# Side-chain choices in a minibinder against a halobacterial output domain

The target comes from a halobacterial output domain-containing protein of the Natrialbaceae: MGGNNADDGSVREEYDWSVTRPSIAVIDAVAHAEDVEITDVSSALDTTLYDQVDPDALDTLVSASDHVSISFSVDDYDVQIEGDEVVVSDE

The starting design is a 92-residue minibinder: SPKSFTIKISIDLKGKILELTITVEADSKDKEKIIEKYKKELEKFFKKIAKELEKLKKSGKLSEEEVSFKLKKIKISLKAIYKLVKPFFLNN

A model of the two together, with the target as the first chain:
Amino acid sequence: MGGNNADDGSVREEYDWSVTRPSIAVIDAVAHAEDVEITDVSSALDTTLYDQVDPDALDTLVSASDHVSISFSVDDYDVQIEGDEVVVSDE
Amino acid sequence: SPKSFTIKISIDLKGKILELTITVEADSKDKEKIIEKYKKELEKFFKKIAKELEKLKKSGKLSEEEVSFKLKKIKISLKAIYKLVKPFFLNN
């Protein structure tokens, strides 16, 4: 891991939900973890990111809630949304 | 596909914190019972919030309009949680 990385080898990025949809922020964070452009994320992964997770529902939940924490796995990654932060870990 | 999916939501009603955590396991066998369980948990959580909001209205801490607005937003959040949970079972 590089770029936005913290001490533990994860990609950790803060977002402004008035500017960036949470569903897009997840793609962006995964792009950083894969070291690819955001447009190349689907070809870099073994699975389609949003086949199992409804991106509109994800966006709605984060925007309507005061405090939400969401975690799920994509390919070999664990993805967490915590408040205004997205964390992607290779585990 | 994801092995598990966890949602944690926290709602602050004038200093009283109400929380719900839902974890969905990819390898569940009895899909109908698990979907019904989470539907009941979401309904129970909504009723708990509505009860606390009614107390705040009766004590004058919230207006009828404020209670209605908060209930609307909470319904939107809980419907979104259900939409995130339900397809996870249909694809396993």

The site combines a target strand, running from His67 to Ser73, with a neighbouring stretch of helix and loop from Tyr50 to Ser65. The binder's first strand pairs with the target strand through backbone hydrogen bonds, while its second helix lies across target Ala57, Leu58, Thr60, Leu61 and Ala64. All structures and outcomes here are computed predictions, not laboratory measurements.

Each mutant is built from the current lead, the best binder design so far, and compared with it.

## The middle of the second helix

The first mutant changes isoleucine 76 to tyrosine, where the isoleucine grazes target Thr60 and Ala64. Under this variant, interaction with the target is predicted to be disfavoured. The tyrosine keeps only a faint contact with Thr60, suggesting that its ring finds no useful surface.

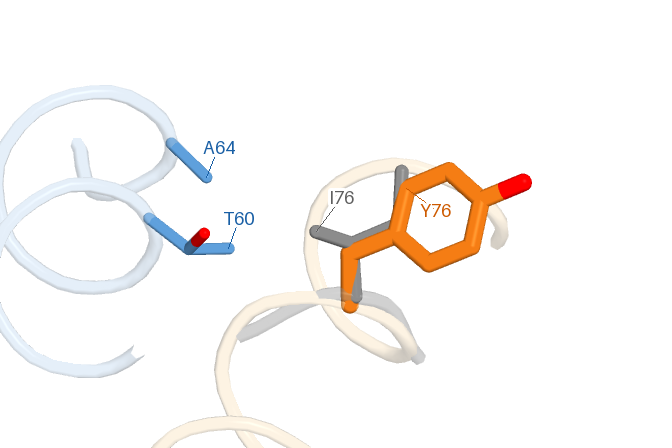
Isoleucine 76 to tyrosine near target Thr60 and Ala64, with the old side chain gray, the new one orange and target residues blue. The close-ups each come from a single predicted structure, whose polar contacts are dashed; only those that persist from model to model count as bonds in the text.

Next comes isoleucine 81 to arginine, replacing a side chain that rests against target Leu61. With this mutation, the binder is expected to end up binding far worse. No bound arrangement can be modelled reliably. A long, charged side chain is probably a poor partner for the nonpolar leucine.

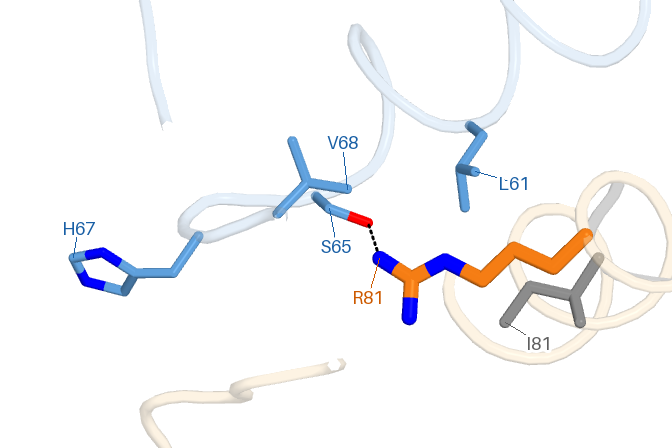
Isoleucine 81 to arginine, with target Leu61, Ser65, His67 and Val68.

Mutating alanine 80 to glycine removes a methyl group nestled against target Thr60 and Leu61. This appears detrimental to predicted binding. Glycine only brushes target Ala57 and Leu61, and its flexibility may also weaken the helix. The starting design remains the current lead.

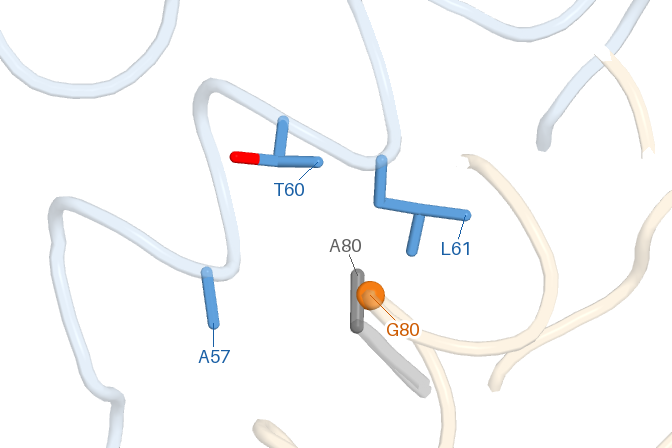
Alanine 80 to glycine, with target Ala57, Thr60 and Leu61.

## The first strand and the helix beside it

Changing phenylalanine 5 to leucine replaces a ring that contacts target Val53, Ile70 and Phe72. Under this variant, interaction is predicted to be strongly favoured, and the mutant becomes the current lead. Leucine retains only the Phe72 contact, while binder Ser77 gains a hydrogen bond to the backbone of target Ala64. A smaller hydrophobic side chain may let the binder seat more comfortably.

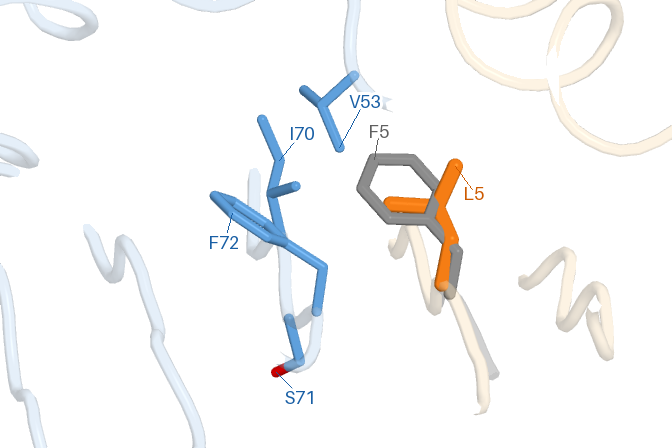
Phenylalanine 5 to leucine, with target Val53, Ile70, Ser71 and Phe72.

The next mutation is isoleucine 76 to glutamate, at a position now resting on target Ala64. The binder ends up with worse predicted binding. Glutamate only skims target Thr60 and Ala64, and although binder Ile9 and Asp12 gain contacts, binder Leu5 loses target Phe72 and binder Leu84 loses target Leu61. A carboxylate probably suits the alanine's methyl group less well than isoleucine does.

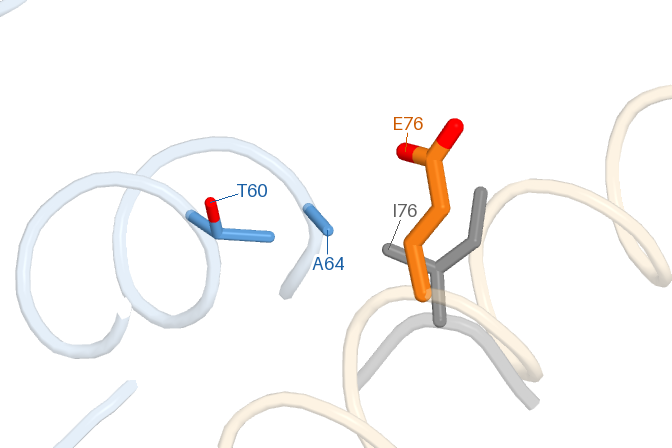
Isoleucine 76 to glutamate, with target Thr60 and Ala64.

Mutating leucine 5 to methionine alters the side chain against target Phe72. This appears inconsequential for predicted binding, so leucine stays. Methionine reaches target Val53 as well as Phe72, and its flexible, nonpolar chain seems an equivalent fit.

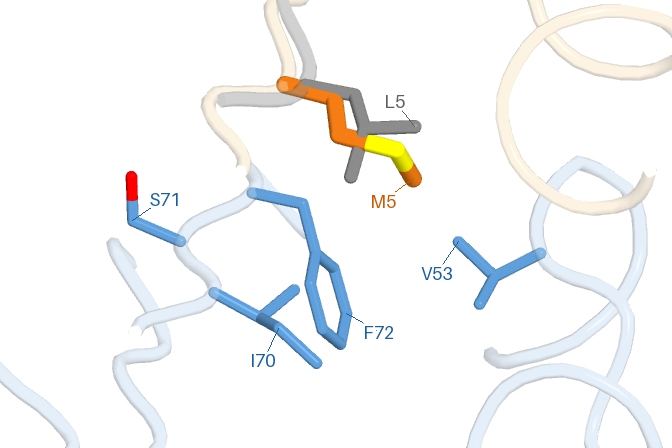
Leucine 5 to methionine, with target Val53, Ile70, Ser71 and Phe72.

In the loop before the strand, lysine 3 to proline replaces a residue in glancing contact with target Ser73. Interaction is predicted to be essentially unaffected, and lysine is kept. Proline brushes target Gln52 and Ser73, and binder Ser4 gains a backbone hydrogen bond to Ser73, without evident benefit.

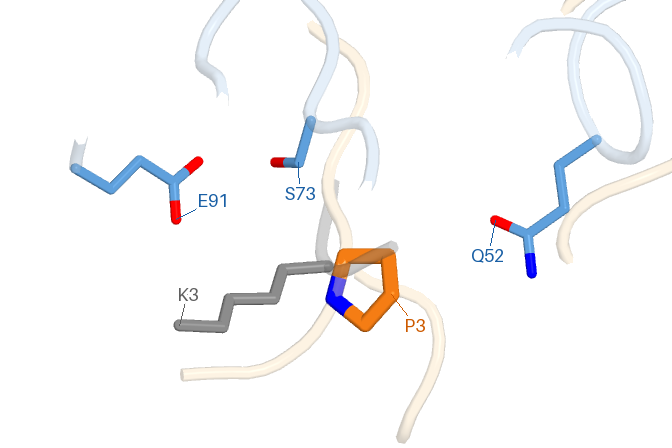
Lysine 3 to proline, with target Gln52, Ser73 and Glu91.

Isoleucine 76 to tyrosine returns, now in the Leu5 background, where the isoleucine sits against target Ala64. The binder again ends up with worse modelled binding. Tyrosine merely grazes target Thr60, and added contacts from binder Ile9, Ala80 and Lys83 do not compensate. Isoleucine seems to fit here better than either a ring or a charge.

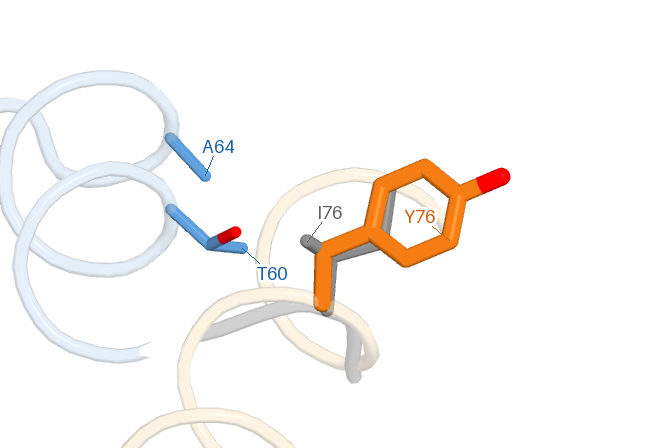
Isoleucine 76 to tyrosine, with target Thr60 and Ala64.

A double mutant combines alanine 80 to arginine with phenylalanine 88 to threonine. The alanine lies against target Thr60 and Leu61, the phenylalanine against target Gln52. The pair appears severely detrimental to predicted binding. Arginine keeps the alanine's partners and threonine just reaches target Asp51, but the binder shifts. Its Leu84 and Lys86 gain hydrogen bonds, while its Lys73, Ile76 and Ser77 all lose target Ala64. Crowding by arginine could contribute, as could the missing ring, and the two effects cannot be separated.

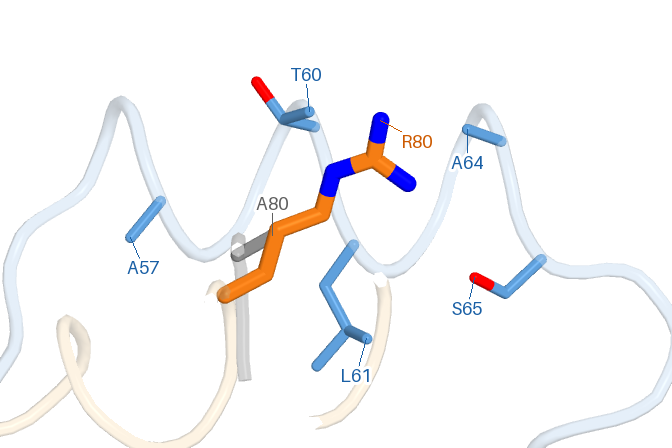
Alanine 80 to arginine, with target Ala57, Thr60, Leu61, Ala64 and Ser65.

## Around the target's Gln52 and Val53

Mutating asparagine 91 to glutamine lengthens a side chain that lightly touches target Gln52. Under this variant, interaction is expected to be about the same, and asparagine stays. Glutamine has no lasting target contact, and binder Leu5 loses target Phe72, which suggests that neither contact is decisive.

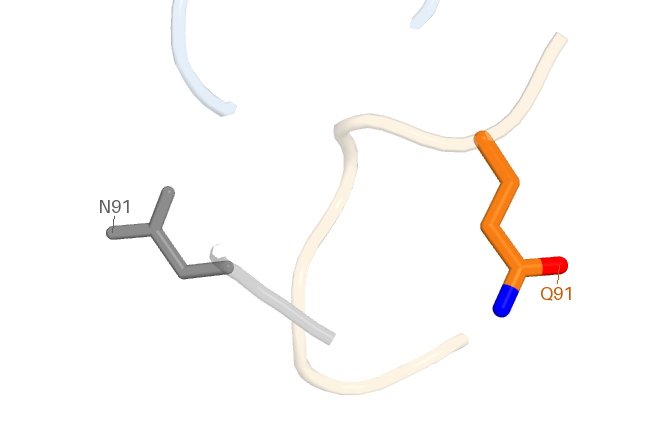
Asparagine 91 to glutamine, with the old binder laid onto the new pose and no target residue near enough to draw.

Next is leucine 5 to tryptophan, at the strand position facing target Phe72. With this mutation, the binder is predicted to bind far worse. Tryptophan contacts target Val53, Ile70 and Phe72, just as phenylalanine does. Both aromatic residues touch more of the target than leucine or methionine yet fare much worse, so rigid bulk probably interferes with the fit of the wider interface.

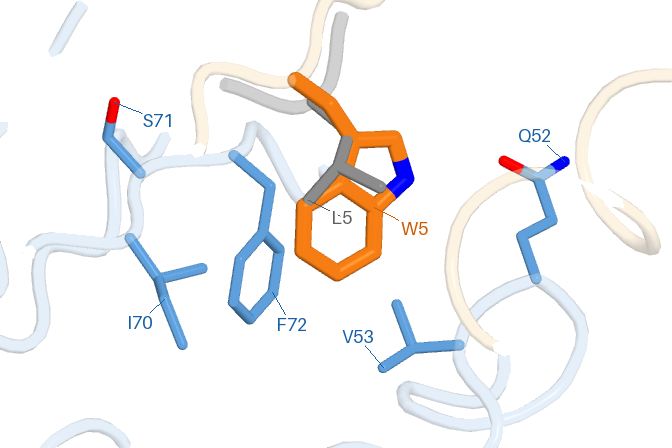
Leucine 5 to tryptophan, with target Gln52, Val53, Ile70, Ser71 and Phe72.

Changing lysine 83 to tyrosine replaces a helix residue that skims target Asp54 and Ala57. This appears inconsequential for computed binding and is not carried forward. Tyrosine makes the same faint contacts, so neither the charge nor the ring seems to contribute much.

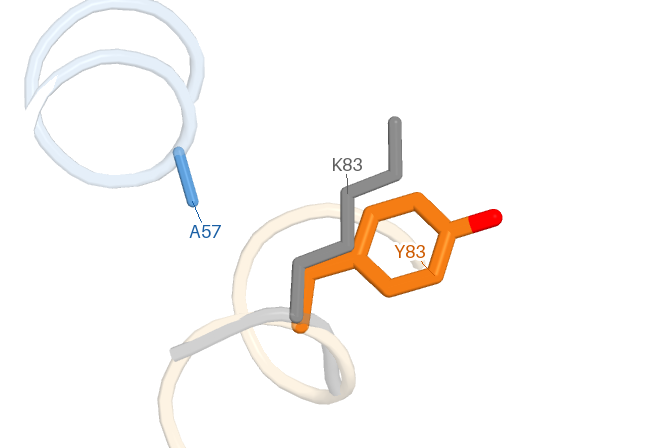
Lysine 83 to tyrosine, with target Ala57.

A turn further along, proline 87 to histidine replaces a residue that only brushes target Gln52. Interaction is predicted to be favoured, and this mutant becomes the current lead. Histidine forms a hydrogen bond to the backbone of target Tyr50 and lies against Tyr50, Val53 and Asp54. Binder Leu84 gains target Val53 and binder Asn91 gains target Asp51, although binder Ile76 and Ser77 lose target Ala64. The benefit may come from the polar ring's reach, from relieving the strain proline places on a helix, or from both.

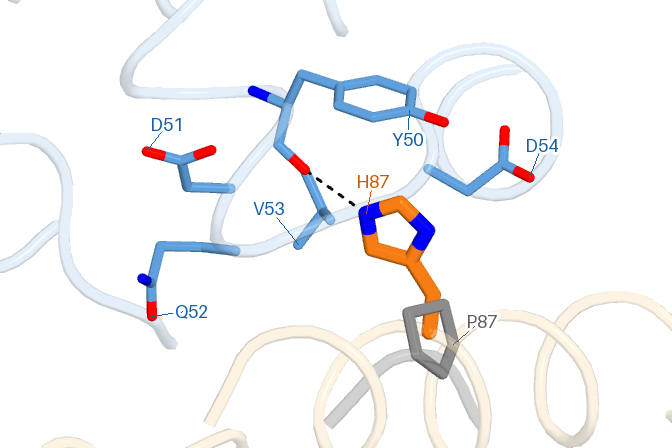
Proline 87 to histidine, with target Tyr50, Asp51, Gln52, Val53 and Asp54.

## The helix face and the far end of the strand

Mutating alanine 80 to isoleucine enlarges the side chain against target Thr60 and Leu61. The binder ends up with worse predicted binding. Isoleucine adds target Ala57, and both ends of the binder pick up target Gln52, but binder Leu84 loses target Val53, Leu58 and Leu61. The extra bulk probably props the helix away from that hydrophobic surface.

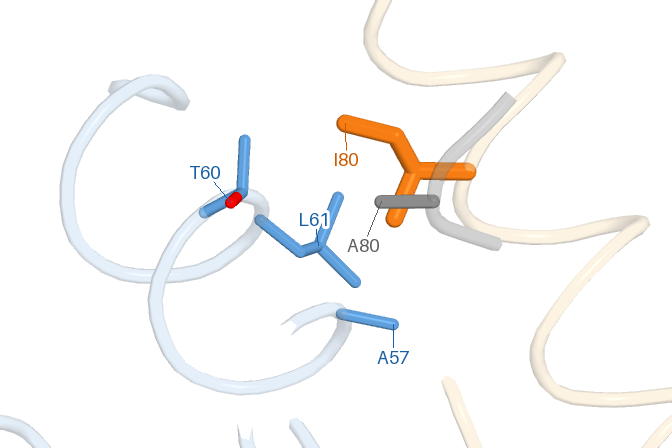
Alanine 80 to isoleucine, with target Ala57, Thr60 and Leu61.

Aspartate 12 to lysine reverses the charge of a strand residue with no persistent target partner. This appears inconsequential for modelled binding, and the current lead stands. Lysine finds no partner either, suggesting that charge matters little here.

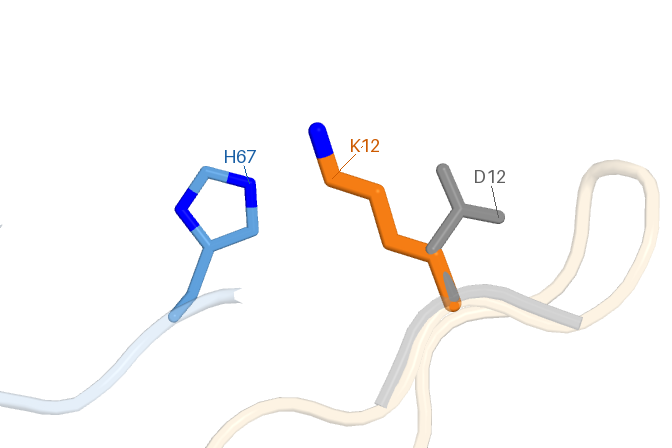
Aspartate 12 to lysine, with target His67.

At the same unengaged position, aspartate 12 to threonine introduces a neutral, branched side chain. Interaction is predicted to be largely unaffected, so aspartate stays. Threonine also makes no stable contact, and binder Leu84 loses target Leu61 at no apparent cost.

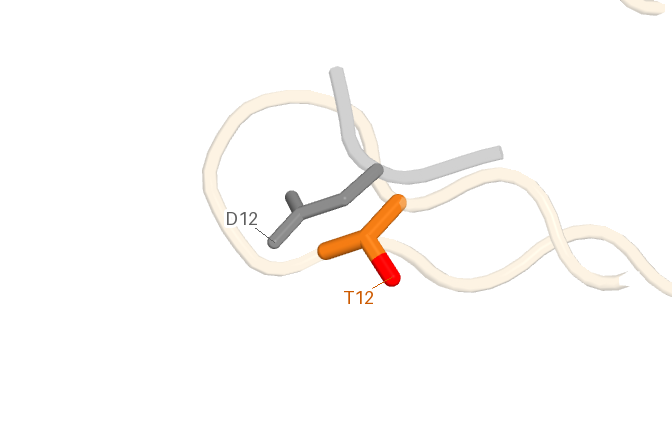
Aspartate 12 to threonine, with no target residue near enough to draw.

Alanine 80 to valine puts a branched group in place of the methyl facing target Thr60 and Leu61. Here the binder is expected to bind worse. Valine adds target Ala57, but despite gains near the binder's ends, its Leu84 loses target Val53 and Leu58, and its His87 loses the hydrogen bond to target Tyr50. Together with glycine and isoleucine, this points to a space sized for a methyl group.

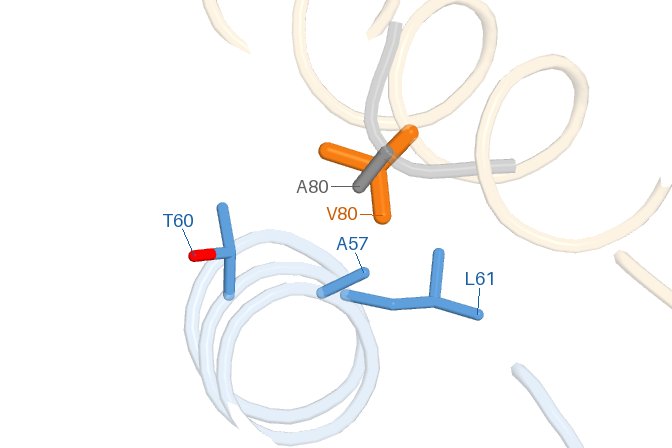
Alanine 80 to valine, with target Ala57, Thr60 and Leu61.

Another double mutant pairs isoleucine 11 to leucine with leucine 13 to phenylalanine, at strand positions lacking consistent target contact. The pair appears inconsequential for predicted binding and is not kept. Neither new side chain engages the target, and both preserve the hydrophobic character that the fold may need.

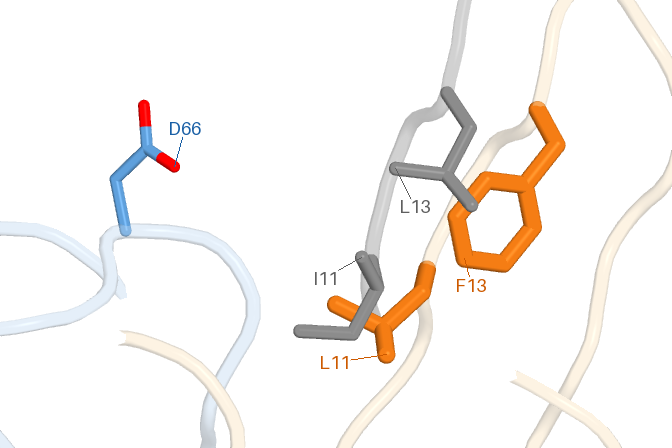
Isoleucine 11 to leucine and leucine 13 to phenylalanine, with target Asp66.

Isoleucine 9 to leucine comes together with isoleucine 49 to alanine. Binder Ile9 grazes target His67 and Val68, while Ile49, in the binder's first helix, has no regular target contact. Under this variant, interaction is predicted to be favoured, and both mutations enter the current lead. Leu9 settles against target Val68. Binder Ser4 gains backbone hydrogen bonding with target Ser73 and binder Lys3 gains a hydrogen bond to target Thr47, though binder His87 no longer leans on target Tyr50. Leucine's shape may improve the strand pairing, or Ala49 may adjust the fold, so neither earns the credit alone.

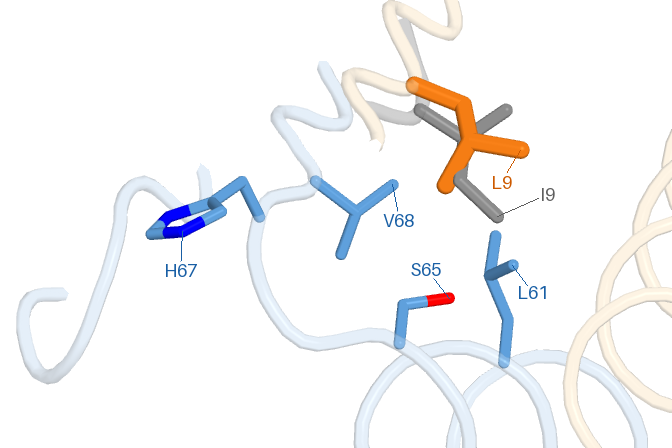
Isoleucine 9 to leucine, with target Leu61, Ser65, His67 and Val68.

## The whole interface

The best design overall carries Leu5, Leu9, Ala49 and His87: SPKSLTIKLSIDLKGKILELTITVEADSKDKEKIIEKYKKELEKFFKKAAKELEKLKKSGKLSEEEVSFKLKKIKISLKAIYKLVKHFFLNN

It is predicted to bind far better than the starting design, and its interface is modelled with confidence.

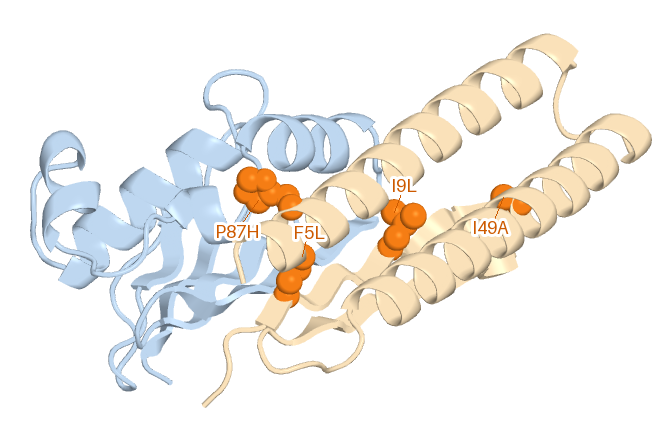
The final complex, with the target pale blue, the binder pale orange and side chains that differ from the start as orange spheres.

The predictions favour a binder strand whose backbone, at positions 4, 6, 8 and 10, pairs with target Ser73, Ser71, Ser69 and His67. Aliphatic side chains accompany that pairing, with binder Ile7 on target Ile70 and binder Leu9, tested only alongside Ala49, on target Val68. Binder position 5 does best with leucine or methionine, and aromatic bulk there is best avoided.

Along the binder's helix, the predictions favour isoleucine at 76 and 81 and alanine at 80, with Leu84 lying across target Val53, Ala57, Leu58 and Leu61. Histidine is preferred to proline at 87, where it can hydrogen-bond to the backbone of target Tyr50. Binder positions 3, 12, 83 and 91 tolerate the substitutions tried. The changes to avoid on the helix are tyrosine or glutamate at 76, arginine at 81, and either removing or enlarging the methyl group at 80.